Target, the SF3 helicase domain of Rep68 from adeno-associated virus 2: DPQYAASVFLGWATKKFGKRNTIWLFGPATTGKTNIAEAIAHTVPFYGCVNWTNENFPFNDCVDKMVIWWEEGKMTAKVVESAKAILGGSKVRVDQKCKSSAQIDPTPVIVTSNTNMCAVIDGNSTTFEHQQPLQDRMFKFELTRRLDHDFGKVTK

Starting design, a 64-residue minibinder with three helices: SPPYSFPVLLVEKFLERAAKSGDDAKDFLRYFADELEDYVDNYVDDEEEKEYIRSIIREFRRSQ

Predicted structure:
Amino acid sequence: DPQYAASVFLGWATKKFGKRNTIWLFGPATTGKTNIAEAIAHTVPFYGCVNWTNENFPFNDCVDKMVIWWEEGKMTAKVVESAKAILGGSKVRVDQKCKSSAQIDPTPVIVTSNTNMCAVIDGNSTTFEHQQPLQDRMFKFELTRRLDHDFGKVTK
Amino acid sequence: SPPYSFPVLLVEKFLERAAKSGDDAKDFLRYFADELEDYVDNYVDDEEEKEYIRSIIREFRRSQ
């Protein structure tokens, strides 16, 4: 529904929706979701990436940015509360490696994934107790290959 | 240098791609331009930024 999508993207970019501060592009790897997220991130001089391979400081790159990109996010019990604050557009303090903690101000977030990032990994198990709170912070768009063609390619 | 806010930069990018898009994307961008025009009229204070956004909207609509 293009009218719905347009309303969501403008409201998201202008921080109109408060707690629902995240666009979630969900779909298989070939659907172009990464190309869309990359194009949006490259429109700004300063964007942040969530470093999901850094267990201790995944949000280190997200301070003082215009938009945050969370590619193929994996949610762990260790980070879920900070993630809720970030996805929900709240101020949150995060630890930085070899530095004092820093505050992340409300910042539009875009997530790309082909898995349910609302499933939280807790040690060797997965919990779904955070499913609803995480979903409440996001506008989910399920993508196909056709959507990639509709938006074109990322400019060089 | 950061001359404009994130909504302005996003608009510029979306409208740049419209000429090469299919029918569904053109409908999306038409609605997006309409929503943005309302936003500019009601919430943007800087006259230079207003006119820049309005010029982008006019160029998009003319290319349709």
């Amino acid at each position: 529904d293009p009218q719905y999508a347009a309303s969501v993207f403008l409201g998201w970019a202008t921080k109109k929706f408060g707690k629902r501060n995240t666009i979630w592009l969900f779909g298989p790897a070939t659907t172009g979701k990464t190309n869309i997220a990359e194009a949006i991130a490259h429109t700004v001089p300063f964007y942040g990436c969530v470093n999901w391979t850094n267990e201790n400081f995944p949000f280190n790159d997200c301070v003082d940015k215009m938009v945050i990109w969370w590619e193929e996010g994996k949610m762990t019990a260790k980070v879920v509360e900070s993630a809720k604050a970030i996805l929900g557009g709240s101020k949150v303090r995060v630890d930085q490696k070899c530095k004092s903690s820093a505050q992340i101000d409300p910042t539009p977030v875009i997530v790309t994934s082909n898995t349910n990032m609302c499933a939280v990994i807790d040690g060797n198990s997965t919990t779904f107790e955070h499913q609803q709170p995480l979903q409440d912070r996001m506008f989910k768009f399920e993508l196909t290959r056709r959507l990639d063609h509709d938006f074109g390619k990322v400019t060089k | 240098s950061p001359p404009y806010s994130f909504p302005v930069l996003l608009v510029e990018k979306f409208l740049e791609r419209a000429a090469k898009s299919g029918d569904d994307a053109k409908d999306f961008l038409r609605y997006f331009a309409d929503e943005l025009e309302d936003y500019v009229d009601n919430y943007v204070d800087d006259e230079e930024e207003k006119e820049y956004i309005r010029s982008i909207i006019r160029e998009f609509r003319r290319s349709q």

The site was a largely helical, nonpolar surface formed by target P2 to K16, A39 to P45, M66, V67 and P108, bordered by the more polar stretch from D150 to T155. Every structure and outcome here was computed, and nothing was measured. The starting design had no reliable placement on the target. Each mutant was made from, and compared with, the best design so far, called the template. Residues belong to the binder unless marked as the target's.

Mutant 1, R17Q, ranked about the same as the starting design, which remained the template. The swap replaced a positive side chain in helix 1 with a neutral amide. Neither version had a dependable pose, so there were no contacts to compare.

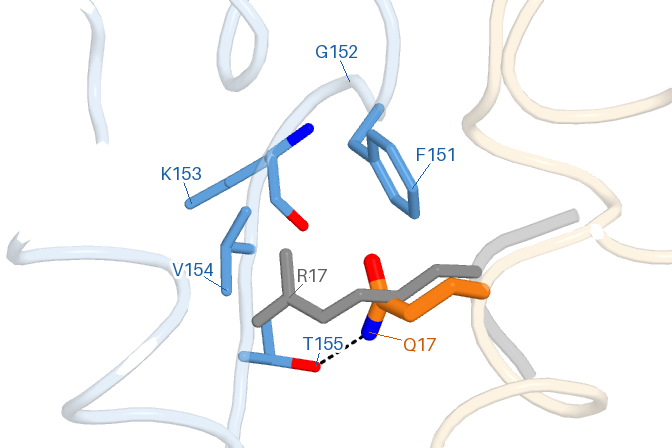
R17Q with target F151 to T155, showing the old side chain in gray, the new one in orange and target residues in blue. In every panel, a dashed line is a polar contact in that particular model; the discussion ignores those that don't recur across predictions.

Mutant 2 combined K13D, F14M, K20Q and S21N, and came out behind in the prediction. Helix 1 lost two positive charges and an aromatic ring and gained an acid, while the following loop gained an amide. The placement stayed uncertain, and no one swap could be blamed.

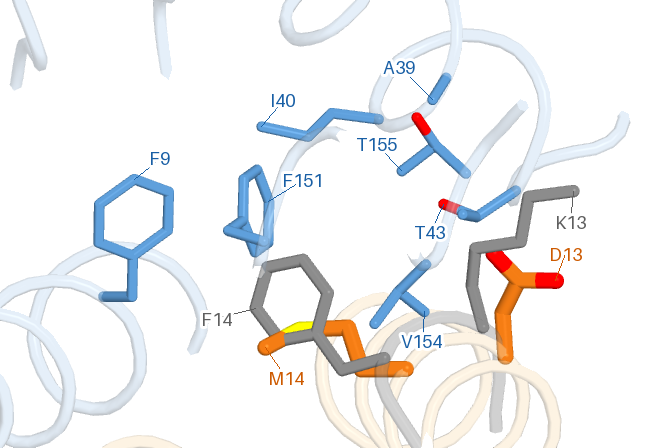
K13D and F14M with target F9, A39, I40, T43 and F151.

Mutant 3, carrying P7V, L9S, G22H and F32V, ranked worse. It removed a proline and a loop glycine, both of which shape the backbone, and reduced nonpolar bulk at positions 9 and 32. Either kind of change might have hurt, but no trustworthy contacts were available to tell.

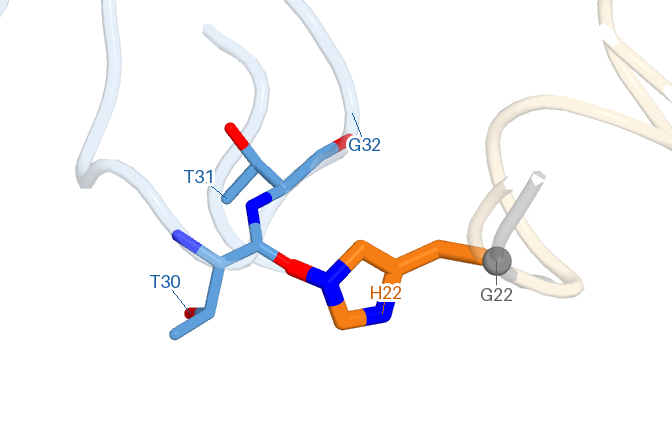
G22H with target T30, T31 and G32, the old binder superimposed on the new pose.

A25M, the only swap in mutant 4, was predicted to be harmful. A long, flexible side chain replaced a methyl group in helix 2. The binder still had no settled position, which left the cause unexplained.

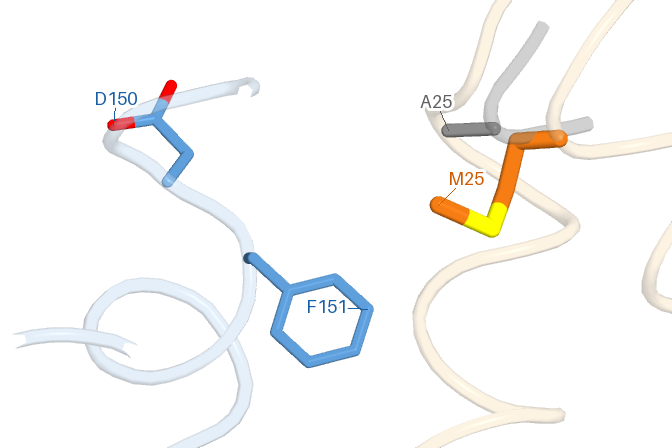
A25M with target D150 and F151.

Mutant 5, K13M, left the ranking essentially unchanged and was not kept. Methionine has roughly the reach of lysine without the charge, but that change in helix 1 was not enough to give a credible pose.

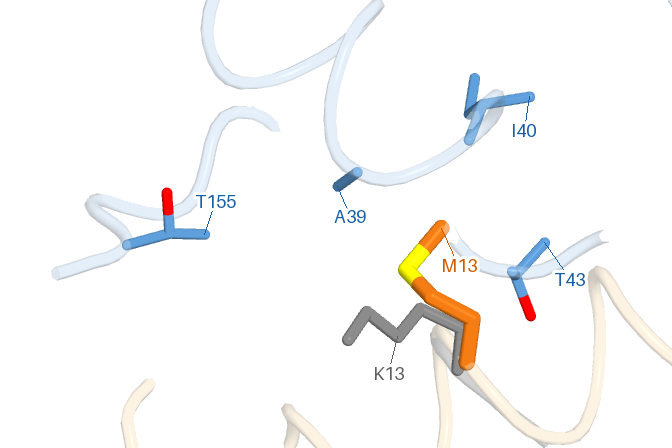
K13M with target A39, I40, T43 and T155.

With F6M, F28W, Y31T and E35L, mutant 6 fell behind the template. Two aromatic rings were removed, a third was enlarged, and an acid in helix 2 became nonpolar. The complex remained too uncertain to link the result to any contact.

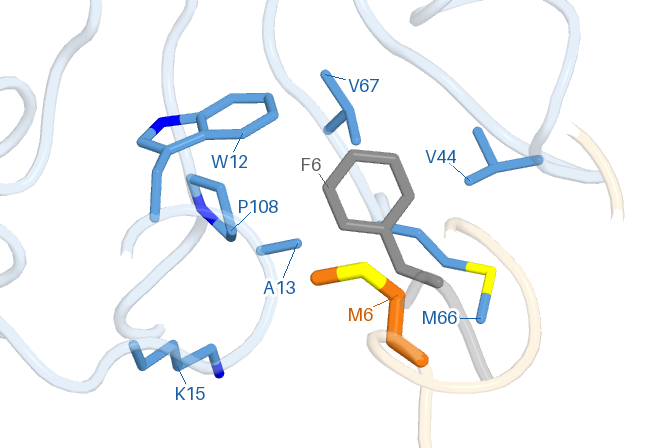
F6M with target W12, A13, V44, M66, V67 and P108.

Mutant 7, E35D, ranked slightly better and became the template. The swap kept the negative charge in helix 2 and shortened the side chain by one carbon. There was still no reliable pose, so contacts could not account for the small gain.

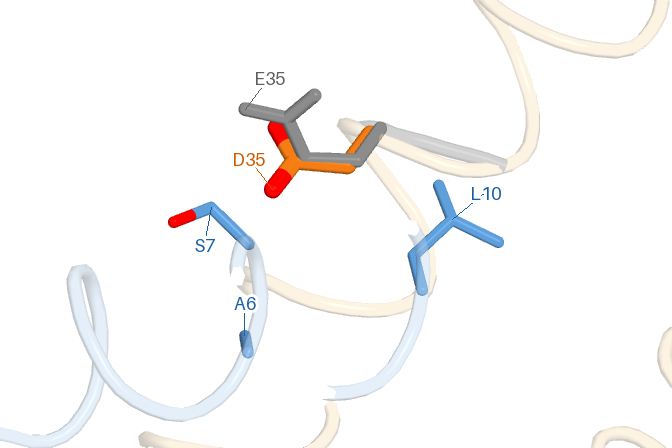
E35D with target A6, S7 and L10.

Mutant 8 introduced K13L, L15F, S21G and D27R, and came out far ahead in the prediction. The binder now had a defined place on the target. In helix 1, L13 lay against target A39, I40 and T43, a mostly nonpolar patch that should suit leucine better than a charged lysine. In helix 2, R27 rested on target P2. G21 only grazed target H149, and F15 made no consistent contact.

L13 and R27 were therefore the likeliest contributors, though neither was tested alone. Since K13M had changed little, simply removing the charge at position 13 was probably not the whole explanation. All four swaps passed into the new template.

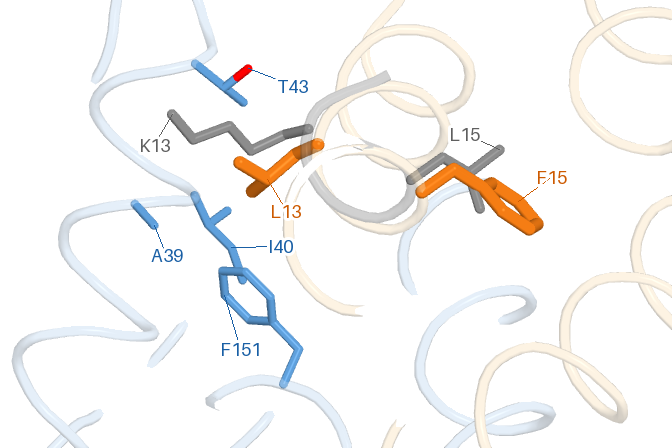
K13L and L15F with target A39, I40, T43 and F151.

In mutant 9, G21N, the modelled interface deteriorated. Where glycine had brushed target H149, asparagine sat against it and hydrogen-bonded to target D150. Elsewhere, binder P2 met target P45, R17 reached target D150, and D24 formed a salt bridge with target K153. These added contacts did not explain the decline. One possibility is that the loop preferred a backbone shape more easily adopted by glycine, which was retained.

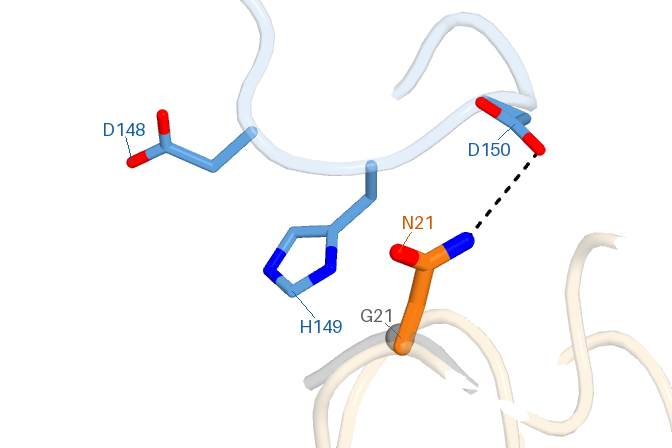
G21N with target D148, H149 and D150.

Mutant 10, made up of L13K, R27D, Y31F and D35E, ranked far worse and could no longer be placed reliably. Three swaps restored starting residues, putting a charge back where L13 had met target A39, I40 and T43, reversing the charge beside target P2, and lengthening the acid at position 35. The fourth took the hydroxyl from Y31, which had lain on target P2 and Q3. The result fitted a role for L13 and R27 without isolating either.

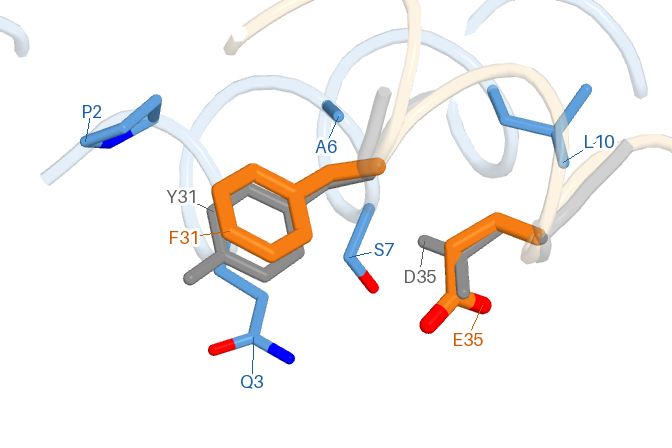
Y31F and D35E with target P2, Q3, A6, S7 and L10.

R17V, in mutant 11, was predicted to be harmless but brought no advantage, so the template stood. Arginine had only skimmed target A39, whereas valine made a nonpolar contact with target F151. A25 also settled against that ring, and D24 reached target V154 and T155, while F6 lost contact with target M66. The gains and the loss may have offset each other.

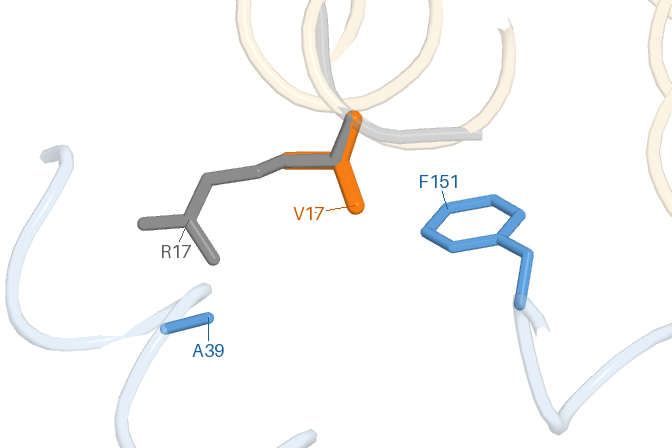
R17V with target A39 and F151.

Mutant 12 changed helix 2 with A25V, F28K, L36V and Y39M, and finished far behind in the prediction, without a dependable pose. In the template, F28 had covered target A5 and A6, and Y39 had leaned on target T14, while A25 and L36 made only glancing contacts. Putting a charged lysine where a ring had covered two alanines was a plausible cause, although the other swaps may have shared in it.

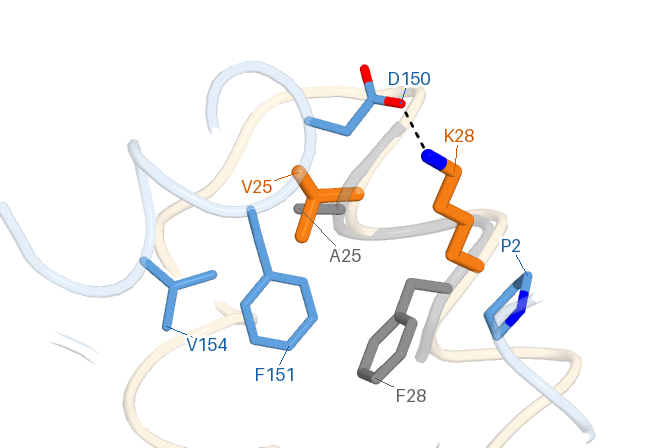
F28K and A25V with target P2, D150, F151 and V154, the old binder overlaid on the new pose.

Mutant 13 applied R17Q to the current template and ranked far worse. The defined placement disappeared, a loss that the faint contact between R17 and target A39 did not explain. The same swap had been neutral in the starting design, so its effect depended on the surrounding sequence.

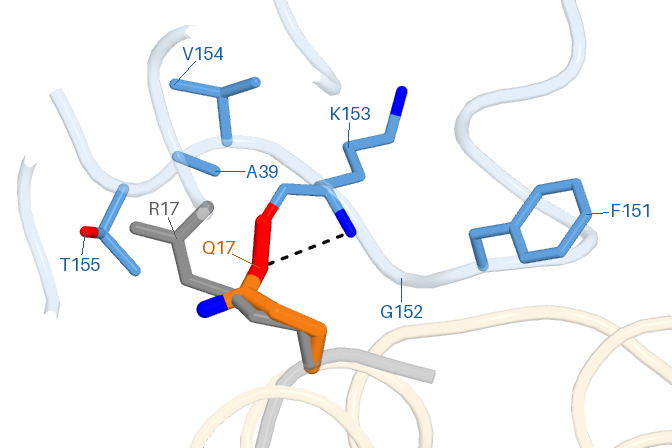
R17Q with target A39 and F151 to T155.

With F6L, mutant 14, the modelled interaction got far weaker. F6 had occupied a hydrophobic pocket lined by target W12, A13, I40, V44, M66, V67 and P108. Leucine kept most of those neighbours but no longer reached target I40 or V44. New contacts from binder L10 to target A13 and from R17 to target K153, including a hydrogen bond to its backbone, did not compensate. This single swap suggested that the pocket needed the size and flat shape of the ring as well as its nonpolar character.

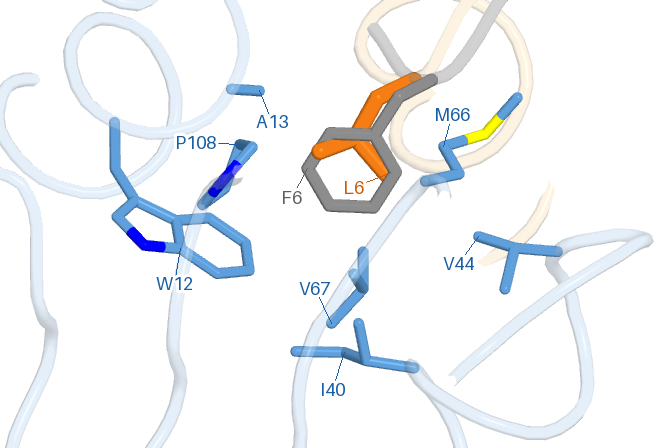
F6L with target W12, A13, I40, V44, M66, V67 and P108.

The swaps in mutant 15, L13N, R17F, F28Y and Y31L, were together predicted to be very harmful, and the pose became uncertain. A polar amide replaced the leucine facing target A39, I40 and T43, a hydroxyl was added to the ring over target A5 and A6, and the ring on target P2 and Q3 was removed. Any of these could have disturbed the nonpolar fit, as could the new ring at position 17.

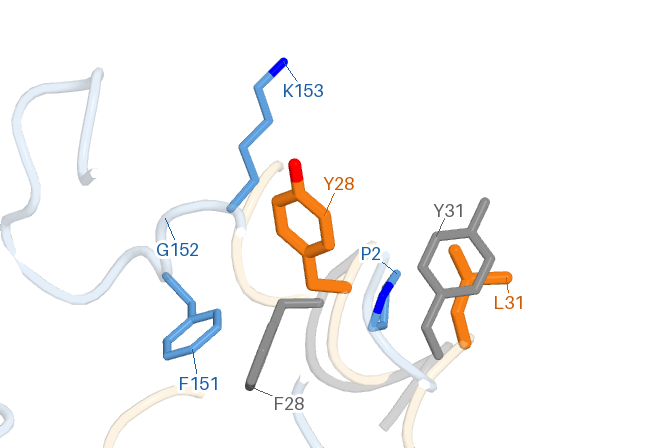
F28Y and Y31L with target P2, F151, G152 and K153, the old binder superimposed on the new pose.

Mutant 16 carried P7H, L9T, Y31I and L36I, and ranked far below the template, with no credible placement. P7 had fitted against target A13 and T14, and L9 against target V44 and M66, close to the F6 pocket. A bulkier histidine and a shorter, more polar threonine may have spoiled that fit. Helix 2 also lost the Y31 ring from target P2 and Q3 and was reshaped near target L10, so the cause could not be narrowed down.

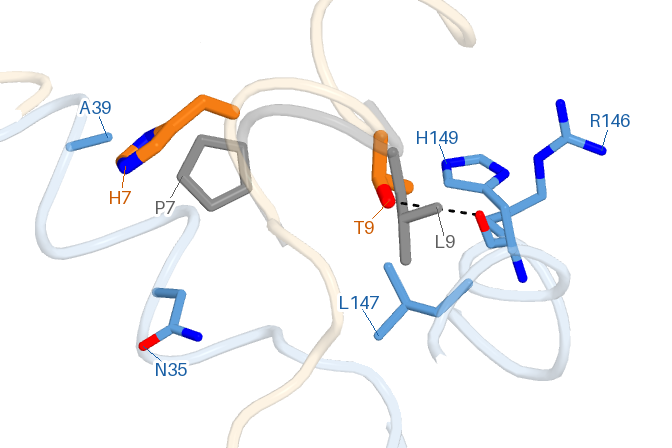
L9T and P7H with target N35, A39, R146, L147 and H149, the old binder overlaid on the new pose.

R17A, G22S, D24G and D35E put mutant 17 far behind in the prediction. All four original residues had made only marginal contacts: R17 with target A39, G22 with target H149, D24 with target P2 and R145, and D35 with target A6, S7 and L10. Even so, the binder lost its defined position. Glycine might have loosened the start of helix 2, but the contacts offered no clear reason.

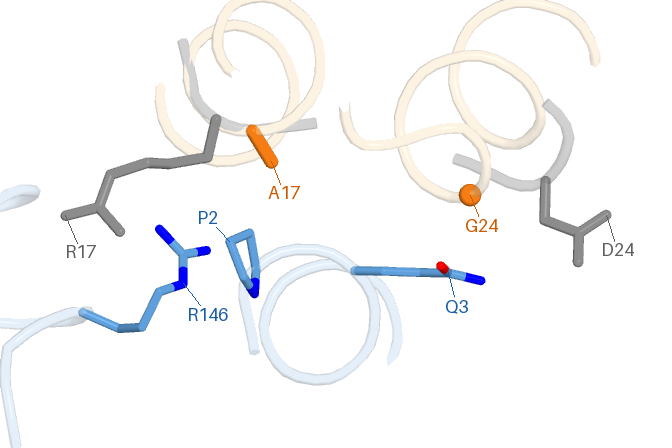
R17A and D24G with target P2, Q3 and R146, the old binder superimposed on the new pose.

Mutant 18 combined R17Q, G22S, A25I and Y43E, and the modelled interface improved. Q17 lay against target V154, replacing the light touch of arginine on target A39. Where glycine had grazed target H149, S22 contacted target D150 and hydrogen-bonded to it. I25 pressed on target D150 and F151, whose ring alanine had hardly reached. At the other end of helix 2, E43 formed a salt bridge with target K16, where tyrosine had made no lasting contact. F6 lost its contact with target M66.

All four swaps were carried forward, and none could be credited alone. R17Q by itself had been very harmful on the same template, and G22S had belonged to a losing set, so the combination appeared to matter.

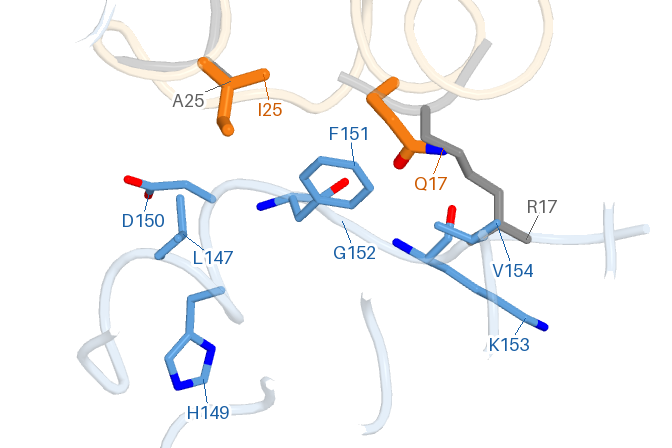
R17Q and A25I with target H149, D150, F151 and V154.

Mutant 19, with P7A, L29A, D45E and S63N, ranked far worse than the new template and had no trustworthy pose. Of the replaced residues, only P7 had been in steady contact, with target A13 and T14. Alanine may have given up both that fit and the backbone restraint of proline. L29A could also have weakened the binder's own core, so the loss could not be assigned to position 7.

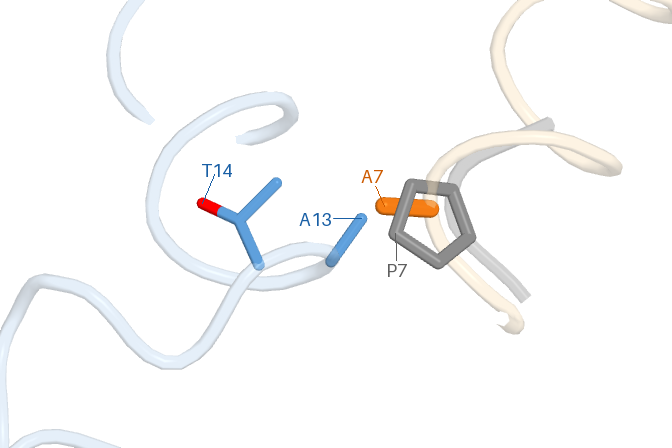
P7A with target A13 and T14.

The best design overall was mutant 18, which ranked far better than the start and had a confidently predicted interface. It carried K13L, L15F, R17Q, S21G, G22S, A25I, D27R, E35D and Y43E.

Final sequence: SPPYSFPVLLVELFFEQAAKGSDDIKRFLRYFADDLEDYVDNEVDDEEEKEYIRSIIREFRRSQ

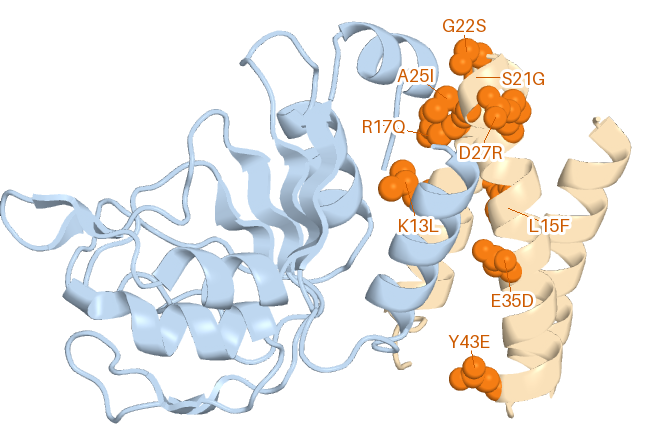
The whole final complex, with the target in pale blue, the binder in pale orange and side chains that differ from the start as orange spheres.

Against this target, the predictions favored a broad nonpolar face built from two helices. On helix 1, the clearest preference was for an aromatic ring at position 6, in the pocket around target W12, I40 and V44. P7, L9 and L10 surrounded it, leucine at position 13 covered target A39, I40 and T43, and F14 met target F9 and F151. On helix 2, the rings of F28, Y31, F32 and Y39 ran along the target helix from P2 to T14, with R27 also on target P2. Support for these positions, apart from F6, came from contacts or grouped swaps.

At the edges, the predictions favored glycine at position 21 and a combination of Q17 on target V154, a small hydrogen-bonding side chain at 22 for target D150, a branched nonpolar one at 25 for target F151, and an acid at 43 for target K16. The shorter acid at 35 had a slight advantage. D24 remained near the like charge of target D150, a possible repulsion that was never tested alone.

The predictions disfavored leucine at 6, asparagine at 21, and sets of swaps that put polar or charged residues at 9, 13 or 28 or replaced P7 or Y31. Extra contacts at the rim did not guarantee a better rank, and a swap at position 17 had to be judged together with the rest of the sequence.